Mutating a helical minibinder against a Chloroflexota HMA domain

The starting design is a 93-residue minibinder that sets its second and third helices against an HMA domain-containing protein from Chloroflexota. All structures and binding effects here are model predictions, not experimental findings.

Target sequence: MNRMNSASTSVTLISPDISCEHCQRAIESTLGALQGVERVSVDIAGKSIQLSYDPARISLEQIEKQLDEIGYSIVH

Starting binder: SDEDFDELMDRIERDLREFERKAEEEEDKFDRRQVNRIMDEYERLFDEAEEHMRSPEQADRVEDVFLRLRRAAGRARRRIRRRERRRERRRRR

This is the structural model for those sequences.
């Protein structure tokens, strides 16, 4: 309930490299292990990643770097 | 069977080590469609291995090898992007 430490940000990222359930599992497990990432949901058909994170603990740049390391580039 | 799982995974890992080495030696001439076809072939092999999978340890092996494959593909795809951008800039100038 205390707002000063609980702000979270939601975004949807697009990666054309997402193709299958193995991709979904790899992304969800890799990002879900990061401190500050709260929700991760991959839509295989839409090639998209819906995520929520606490910007005081992790930045979107850090999240995108983790995705690029496992082969998922993001279209801006 | 467990023997079928192990043989298929051993083959996948051997082929993957060769792909990793080629990506590291900078040589390659892969284009984007070739990398996509390689990834589709590996995904089919992983699906086949999972049909023989019986234990959490086998599942962990599959996930670990899949992540190694994704990292190698990421390196190859980044090189392809860099090469395509350099060619495009030279032709525009």

On helix 3, the binder's Phe66 rests against target His22, Cys23 and Ala26, and Leu67 against target Ala26 and Ile70. Binder Arg70 reaches target Ile70, Gly71 and Tyr72, while Arg77 pairs with target Asp17, and Arg78 and Arg81 with target Asp68. Helix 2 presents Glu43, Asp47 and Glu50 to the target's Ser19 to Arg25 stretch. Mutations are always in the binder, and each variant is built on and compared with the reference, meaning the best design so far.

The first variant, Phe66 to Asn with Arg70 to Ile, weakens predicted affinity. The model cannot place it reliably, so there are no new contacts to read. Asn lacks the ring that covered target His22, Cys23 and Ala26, and an Ile side chain cannot make Arg70's hydrogen bonds to target Gly71 and Tyr72. Either could matter.

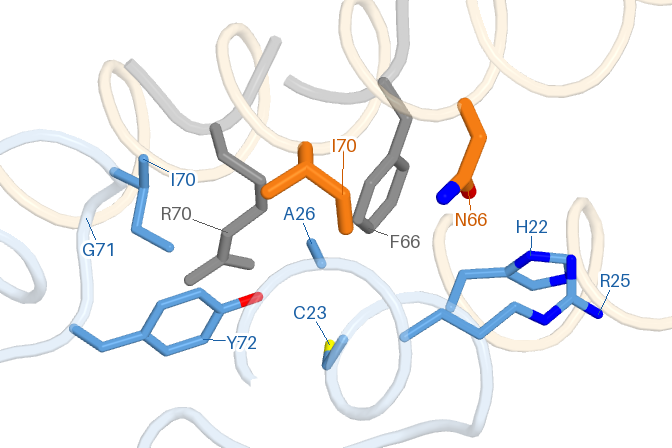
Arg70 to Ile and Phe66 to Asn near target His22, Ala26, Ile70 and Tyr72, with old side chains gray, new ones orange and target residues blue. Here and below, any dashes link polar atoms that lie close in one sampled model; the text counts only contacts that most of the models share.

Should the binder carry Phe66 to Ser and Arg81 to Ile, its affinity is expected to fall sharply. Again the binding geometry is uncertain. Ser is far too small to replace the ring, and Ile has no charge to offer target Asp68.

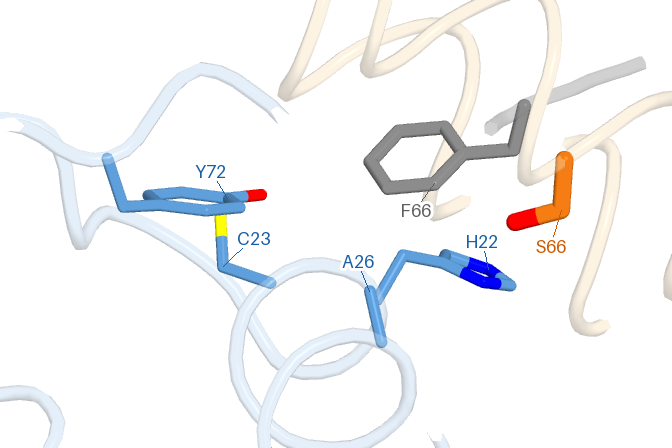
Phe66 to Ser beside target His22, Cys23, Ala26 and Tyr72.

In silico, Phe66 to Thr with Leu67 to Ile lowers affinity relative to the reference. No dependable pose emerges. Both original residues lean on target Ala26, and short or beta-branched replacements may cover that helix face less well.

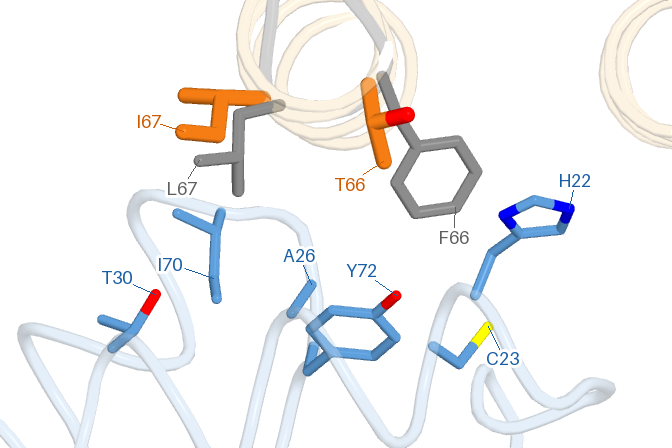
Phe66 to Thr and Leu67 to Ile, laid onto the earlier design's pose, near target His22, Ala26 and Ile70.

Introduced together, Gln34 to Glu and Glu63 to Leu produce a predicted gain in binding. Position 34 stays clear of the target. Glu63 only grazed target Arg25, whereas Leu packs against both Arg25 and Ala26. The likely benefit is a longer nonpolar patch beside Phe66, since an arginine's stem makes a good packing surface. Both mutations enter the reference.

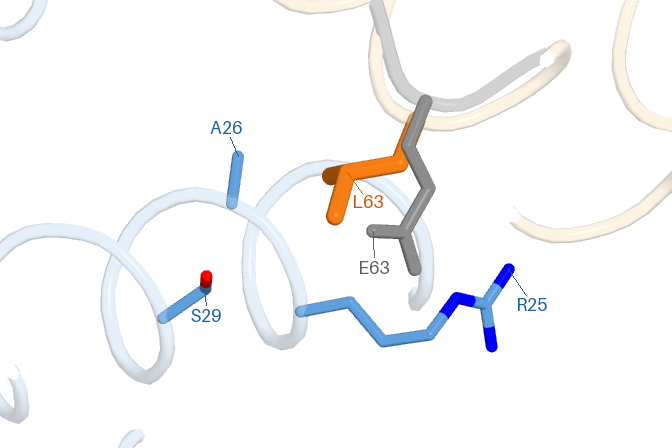
Glu63 to Leu beside target Arg25, Ala26 and Ser29.

After Arg70 to Ser, Arg71 to Lys and Gly74 to Ser, the binder shows a loss in computed affinity. Ser70 hydrogen bonds to target Tyr72 but gives up the arginine's packing and its bonds to the backbone of target Ile70 and Gly71. Lys71 settles against target Ile70 and Ser74 skims Gly71, which apparently does not compensate. Hydrogen bonds from binder Glu43, Asp47 and Arg78 also disappear.

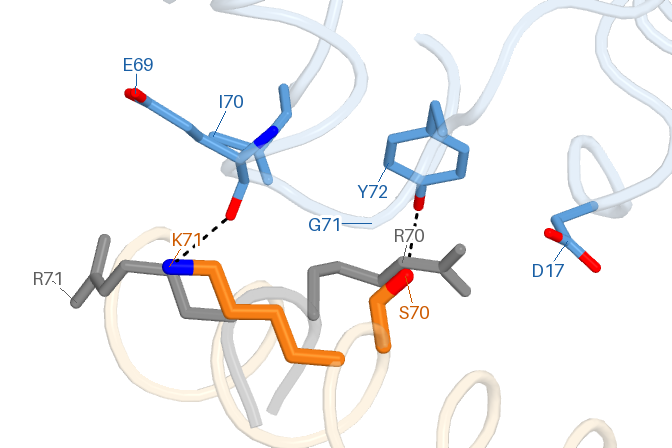
Arg70 to Ser and Arg71 to Lys near target Glu69, Ile70, Gly71 and Tyr72.

Next come Glu50 to Asp, Glu51 to Lys and Leu67 to Ile, which improve predicted affinity. Glu50 formed a salt bridge with target Arg25 but also sat close to the like charge of target Glu21. The shorter Asp keeps a hydrogen bond to target His22 and sheds both, so relief of repulsion may be the benefit. Lys51 is off the interface, and Ile67 keeps target Ala26 while releasing Ile70. The gain comes despite lost hydrogen bonds from binder Glu43 and Asp47, and all three mutations carry forward.

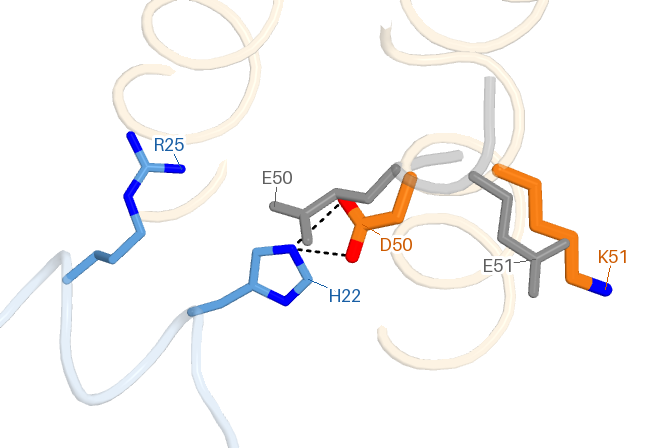
Glu50 to Asp and Glu51 to Lys, with target His22 and Arg25.

With Asp6 to Asn, Glu43 to Met and Leu69 to Ala, modelled affinity falls. Met43 adds packing against target Cys20 where Glu had no lasting contact, and the other two positions never engage the target. The contacts do not explain the decline.

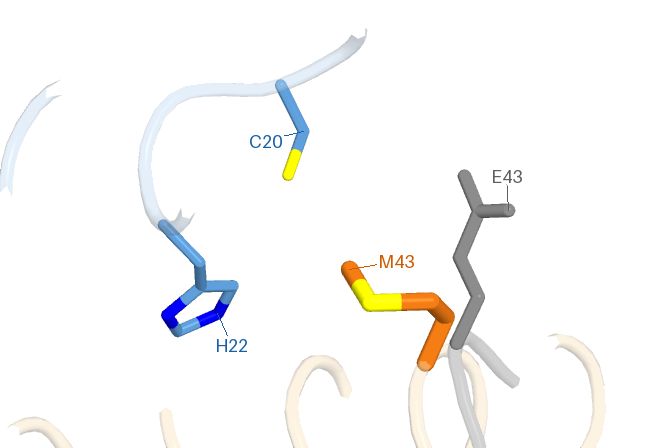
Glu43 to Met beside target Cys20 and His22.

The variant with Phe46 to Ser, Arg70 to Leu and Arg77 to Gln drops far below the reference in computed affinity. Its placement is unreliable. Phe46 had been lying against target His22, and Leu cannot reproduce Arg70's hydrogen bonds, so both sides of the site probably suffer. Arg77 was by now only brushing target Gly71.

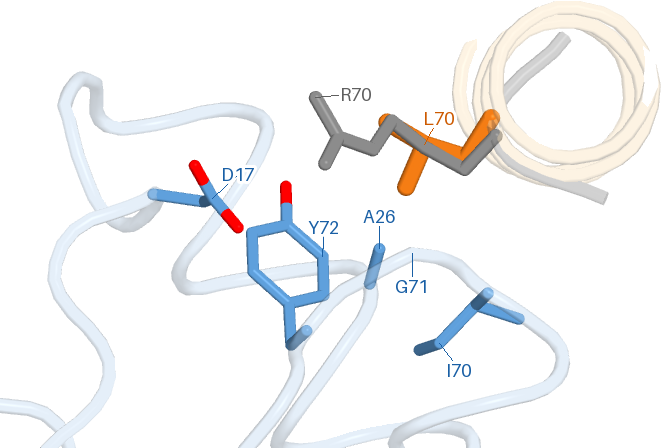
Arg70 to Leu near target Asp17, Ile70, Gly71 and Tyr72.

Combining Phe46 to Gln, Ile67 to Phe and Arg78 to Asn produces a large predicted loss in binding. The model finds no convincing arrangement. The mutations remove a ring from target His22 and the salt bridge and backbone hydrogen bond at target Asp68, and Phe67 may be too bulky against target Ala26.

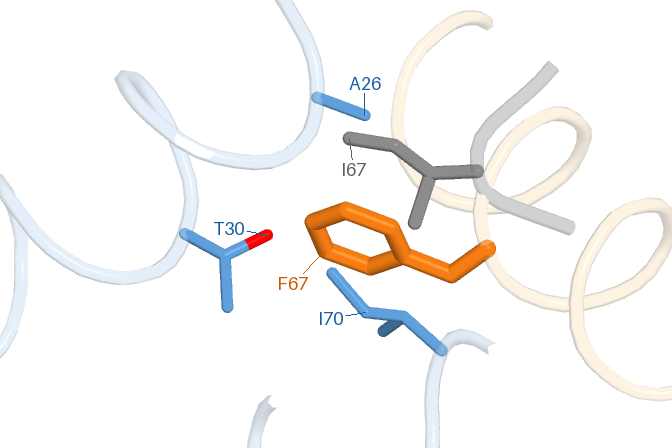
Ile67 to Phe near target Ala26, Thr30 and Ile70.

After Asp50 to Glu, Phe66 to Val and Arg70 to Glu, expected affinity is far lower. With no trustworthy pose, the reasons are inferred. Val covers less surface than Phe, Glu50 may revive the repulsion with target Glu21, and Glu70 puts an acceptor where the target's backbone carbonyls need a donor.

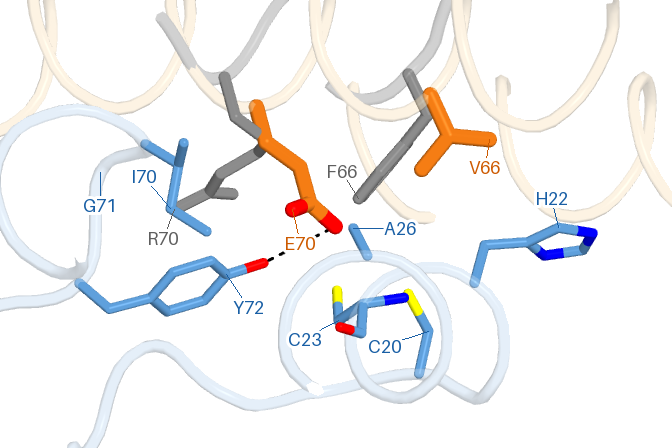
Arg70 to Glu and Phe66 to Val near target His22, Cys23, Ile70 and Tyr72.

Phe66 to Glu, Ile67 to Ala and Arg81 to Gln together greatly weaken predicted affinity. The complex is too uncertain to inspect. Burying a carboxylate at 66 is likely to be costly, Ala67 offers target Ala26 less surface, and Gln81 cannot form a salt bridge with target Asp68.

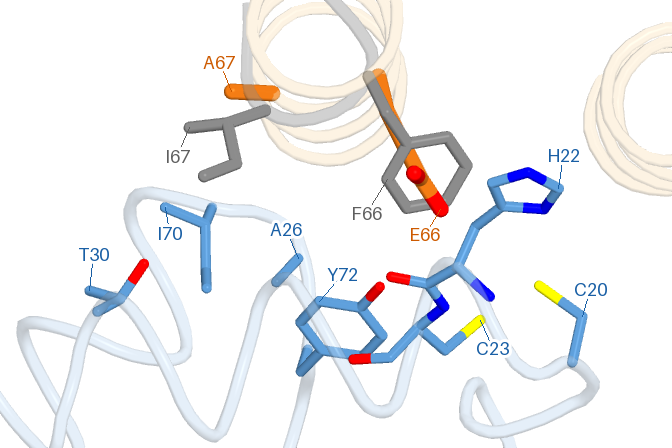
Phe66 to Glu and Ile67 to Ala near target His22, Cys23 and Ala26.

If the binder takes Phe46 to Val, Phe66 to Leu and Arg71 to Asn, its computed affinity falls steeply. It has no well-defined pose. Both rings on target His22 become aliphatic, and Arg71, which lay against target Ile70, is shortened. This hints that ring size or shape matters beyond simple hydrophobicity, though the three effects cannot be separated.

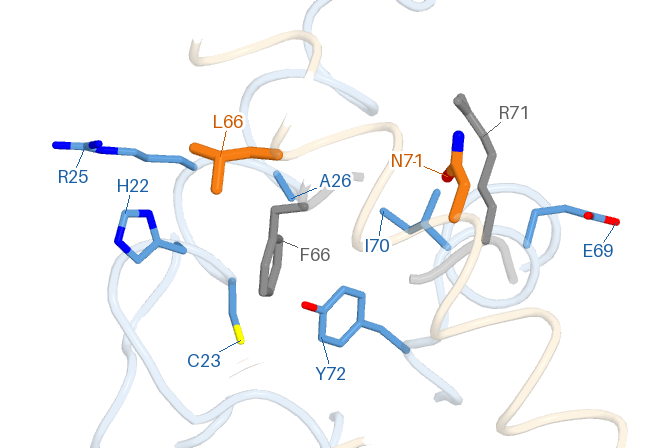
Phe66 to Leu and Arg71 to Asn near target His22, Ala26, Glu69 and Ile70.

In silico, Phe46 to Thr with Arg77 to Lys cuts affinity drastically. Thr46 scarcely reaches target His22, where Phe had packed. Position 77 merely trades a glancing contact with target Gly71 for one with Asp17, and binder Glu43 regains its hydrogen bond to target Ser19. The missing ring is therefore the likeliest cause.

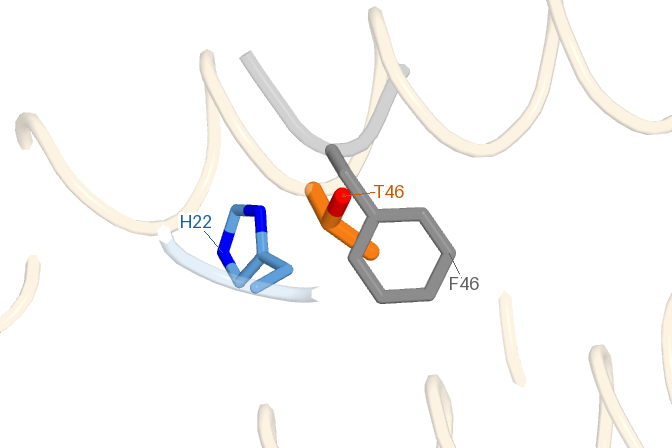
Phe46 to Thr beside target His22.

Introduced into the reference, Arg11 to Gln, Leu69 to Ala and Arg81 to Ala reduce predicted binding. Positions 11 and 69 make no stable target contact before or after. Ala81 loses the salt bridge to target Asp68, which may contribute, although effects within the binder's own fold are also possible.

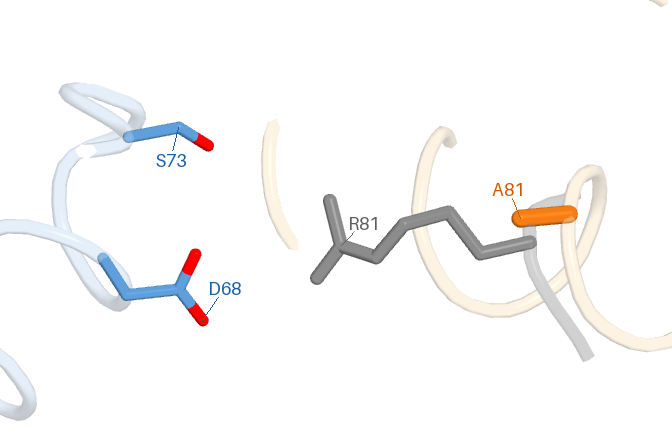
Arg81 to Ala near target Asp68 and Ser73.

After Glu43 to Met, Gly74 to Ala and Arg92 to Asn, the binder shows a gain in modelled affinity. Met43 lightly touches target Cys20 and His22, and position 92 stays out of contact. Gly74 grazed target Asp68 and Gly71, and Ala extends that to Glu69 and Ile70. Its methyl may fill a small gap and steady the helix. Met43 also appeared in a variant that lost ground, so its share is unclear. Binder Arg81's salt bridge and Arg78's backbone hydrogen bond to target Asp68 both vanish, suggesting neither is essential. This becomes the reference.

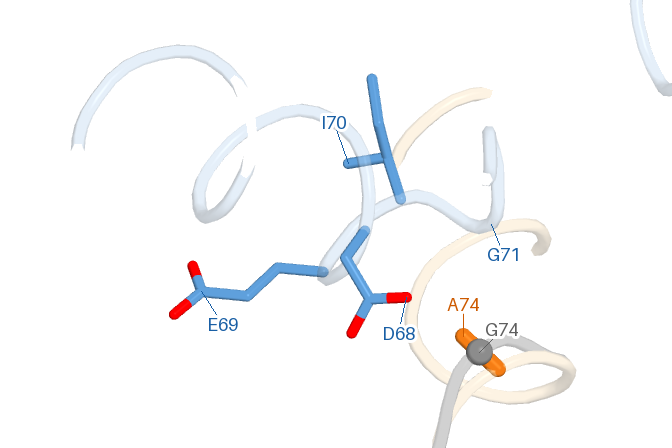
Gly74 to Ala beside target Asp68, Glu69, Ile70 and Gly71.

Leu8 to Val, Met39 to Leu and Leu69 to Ala leave predicted affinity about where it was. None of these positions holds a target contact. Binder Phe46's packing on target His22 and Arg70's hydrogen bond to target Tyr72 drop out, yet both side chains remain, so this may be only a small shift in pose. The reference is unchanged.

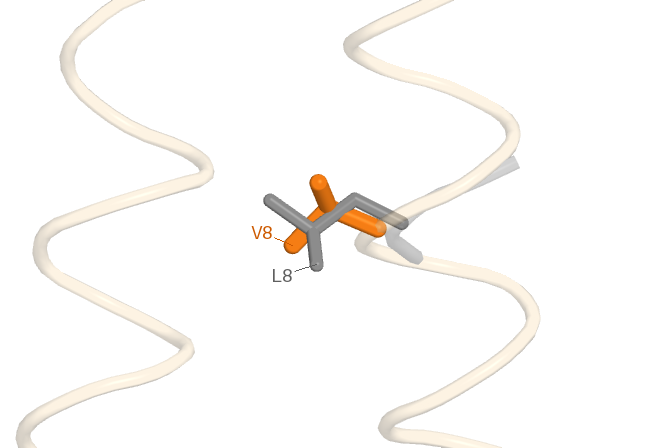
Leu8 to Val, with no target residue close enough to draw.

Should the binder carry Phe46 to Glu, Ile67 to Leu and Arg71 to Gln, its affinity is expected to plunge. The model cannot settle on a placement. Leu67 was accommodated in earlier references, so suspicion falls more on swapping the ring at target His22 for a charge, or on disturbing Arg71's packing with target Ile70.

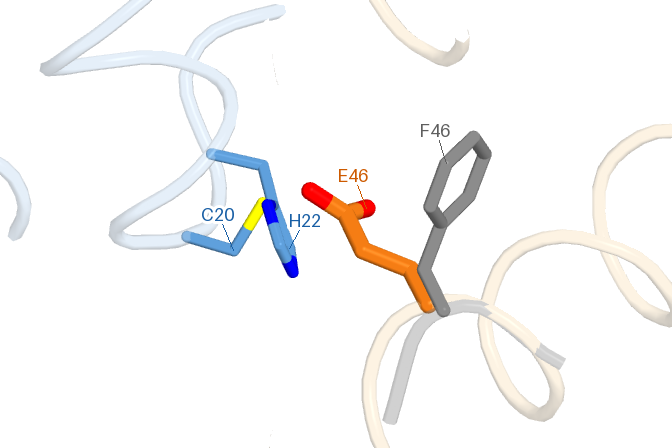
Phe46 to Glu, laid onto the earlier design's pose, near target Cys20 and His22.

For Asp47 to Thr, Ala59 to Gly and Phe66 to Asn, computed affinity is far below the reference. Position 47 still just brushes target His22, and 59 makes no contact, though Gly may loosen the helix. Asn66 hydrogen bonds to the backbone of target His22 but gives up the packing across His22, Cys23 and Ala26. Binder Leu63 picks up target Ser29, while Arg70 loses its bond to target Gly71. A polar contact seems a poor exchange for the buried ring.

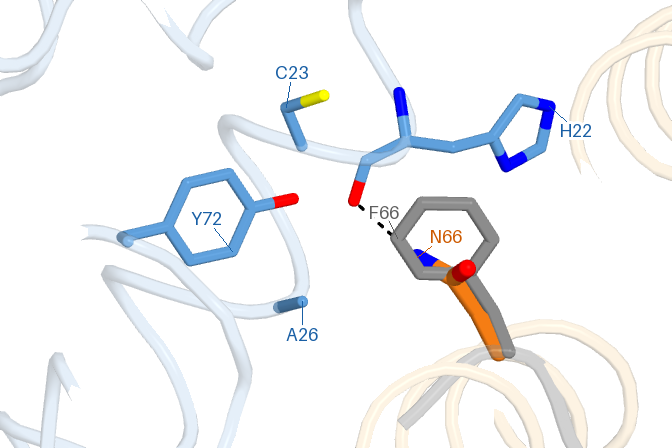
Phe66 to Asn beside target His22, Cys23, Ala26 and Tyr72.

The best design overall carries Gln34 to Glu, Glu43 to Met, Glu50 to Asp, Glu51 to Lys, Glu63 to Leu, Leu67 to Ile, Gly74 to Ala and Arg92 to Asn. It is predicted to bind far better than the start, with a confidently modelled interface.

Final binder: SDEDFDELMDRIERDLREFERKAEEEEDKFDRREVNRIMDEYMRLFDEADKHMRSPEQADRVLDVFIRLRRAAARARRRIRRRERRRERRRNR

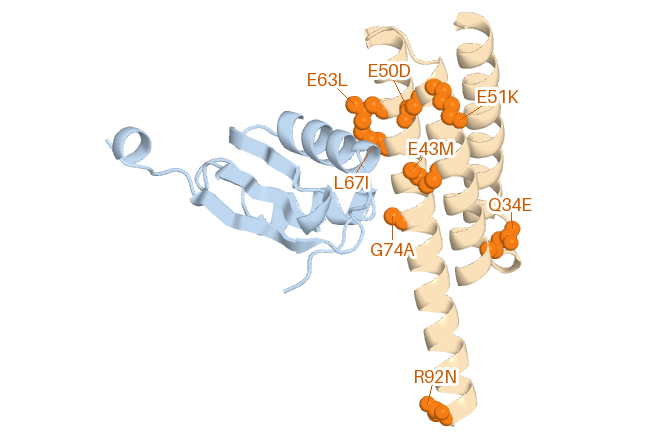
The whole final complex, with the target pale blue, the binder pale orange and side chains that differ from the start as orange spheres.

For this target, the predictions favor a nonpolar patch over the helix bearing His22 and Ala26. Binder Phe46 and Phe66 both meet target His22, with Phe66 also covering Cys23 and Ala26. Every variant replacing either ring fares worse, though always alongside other mutations. Leu at 63 extends the patch to target Arg25, and a medium aliphatic residue, Ile or Leu, suits 67. At the edge, the model favors a short Asp at 50, which bonds to target His22 while avoiding Glu21.

On the other side, the predictions favor Arg at 70, long enough to pack on target Ile70 and Tyr72 while hydrogen bonding to Tyr72 and the backbone of Ile70 and Gly71. Arg71 adds packing on target Ile70, and a small Ala fits at 74. Salt bridges to target Asp17, Arg25 and Asp68 look more negotiable. What to avoid, as far as the model can tell, is shrinking or polarizing the two aromatic positions, or putting a short, purely nonpolar or acidic side chain at binder position 70.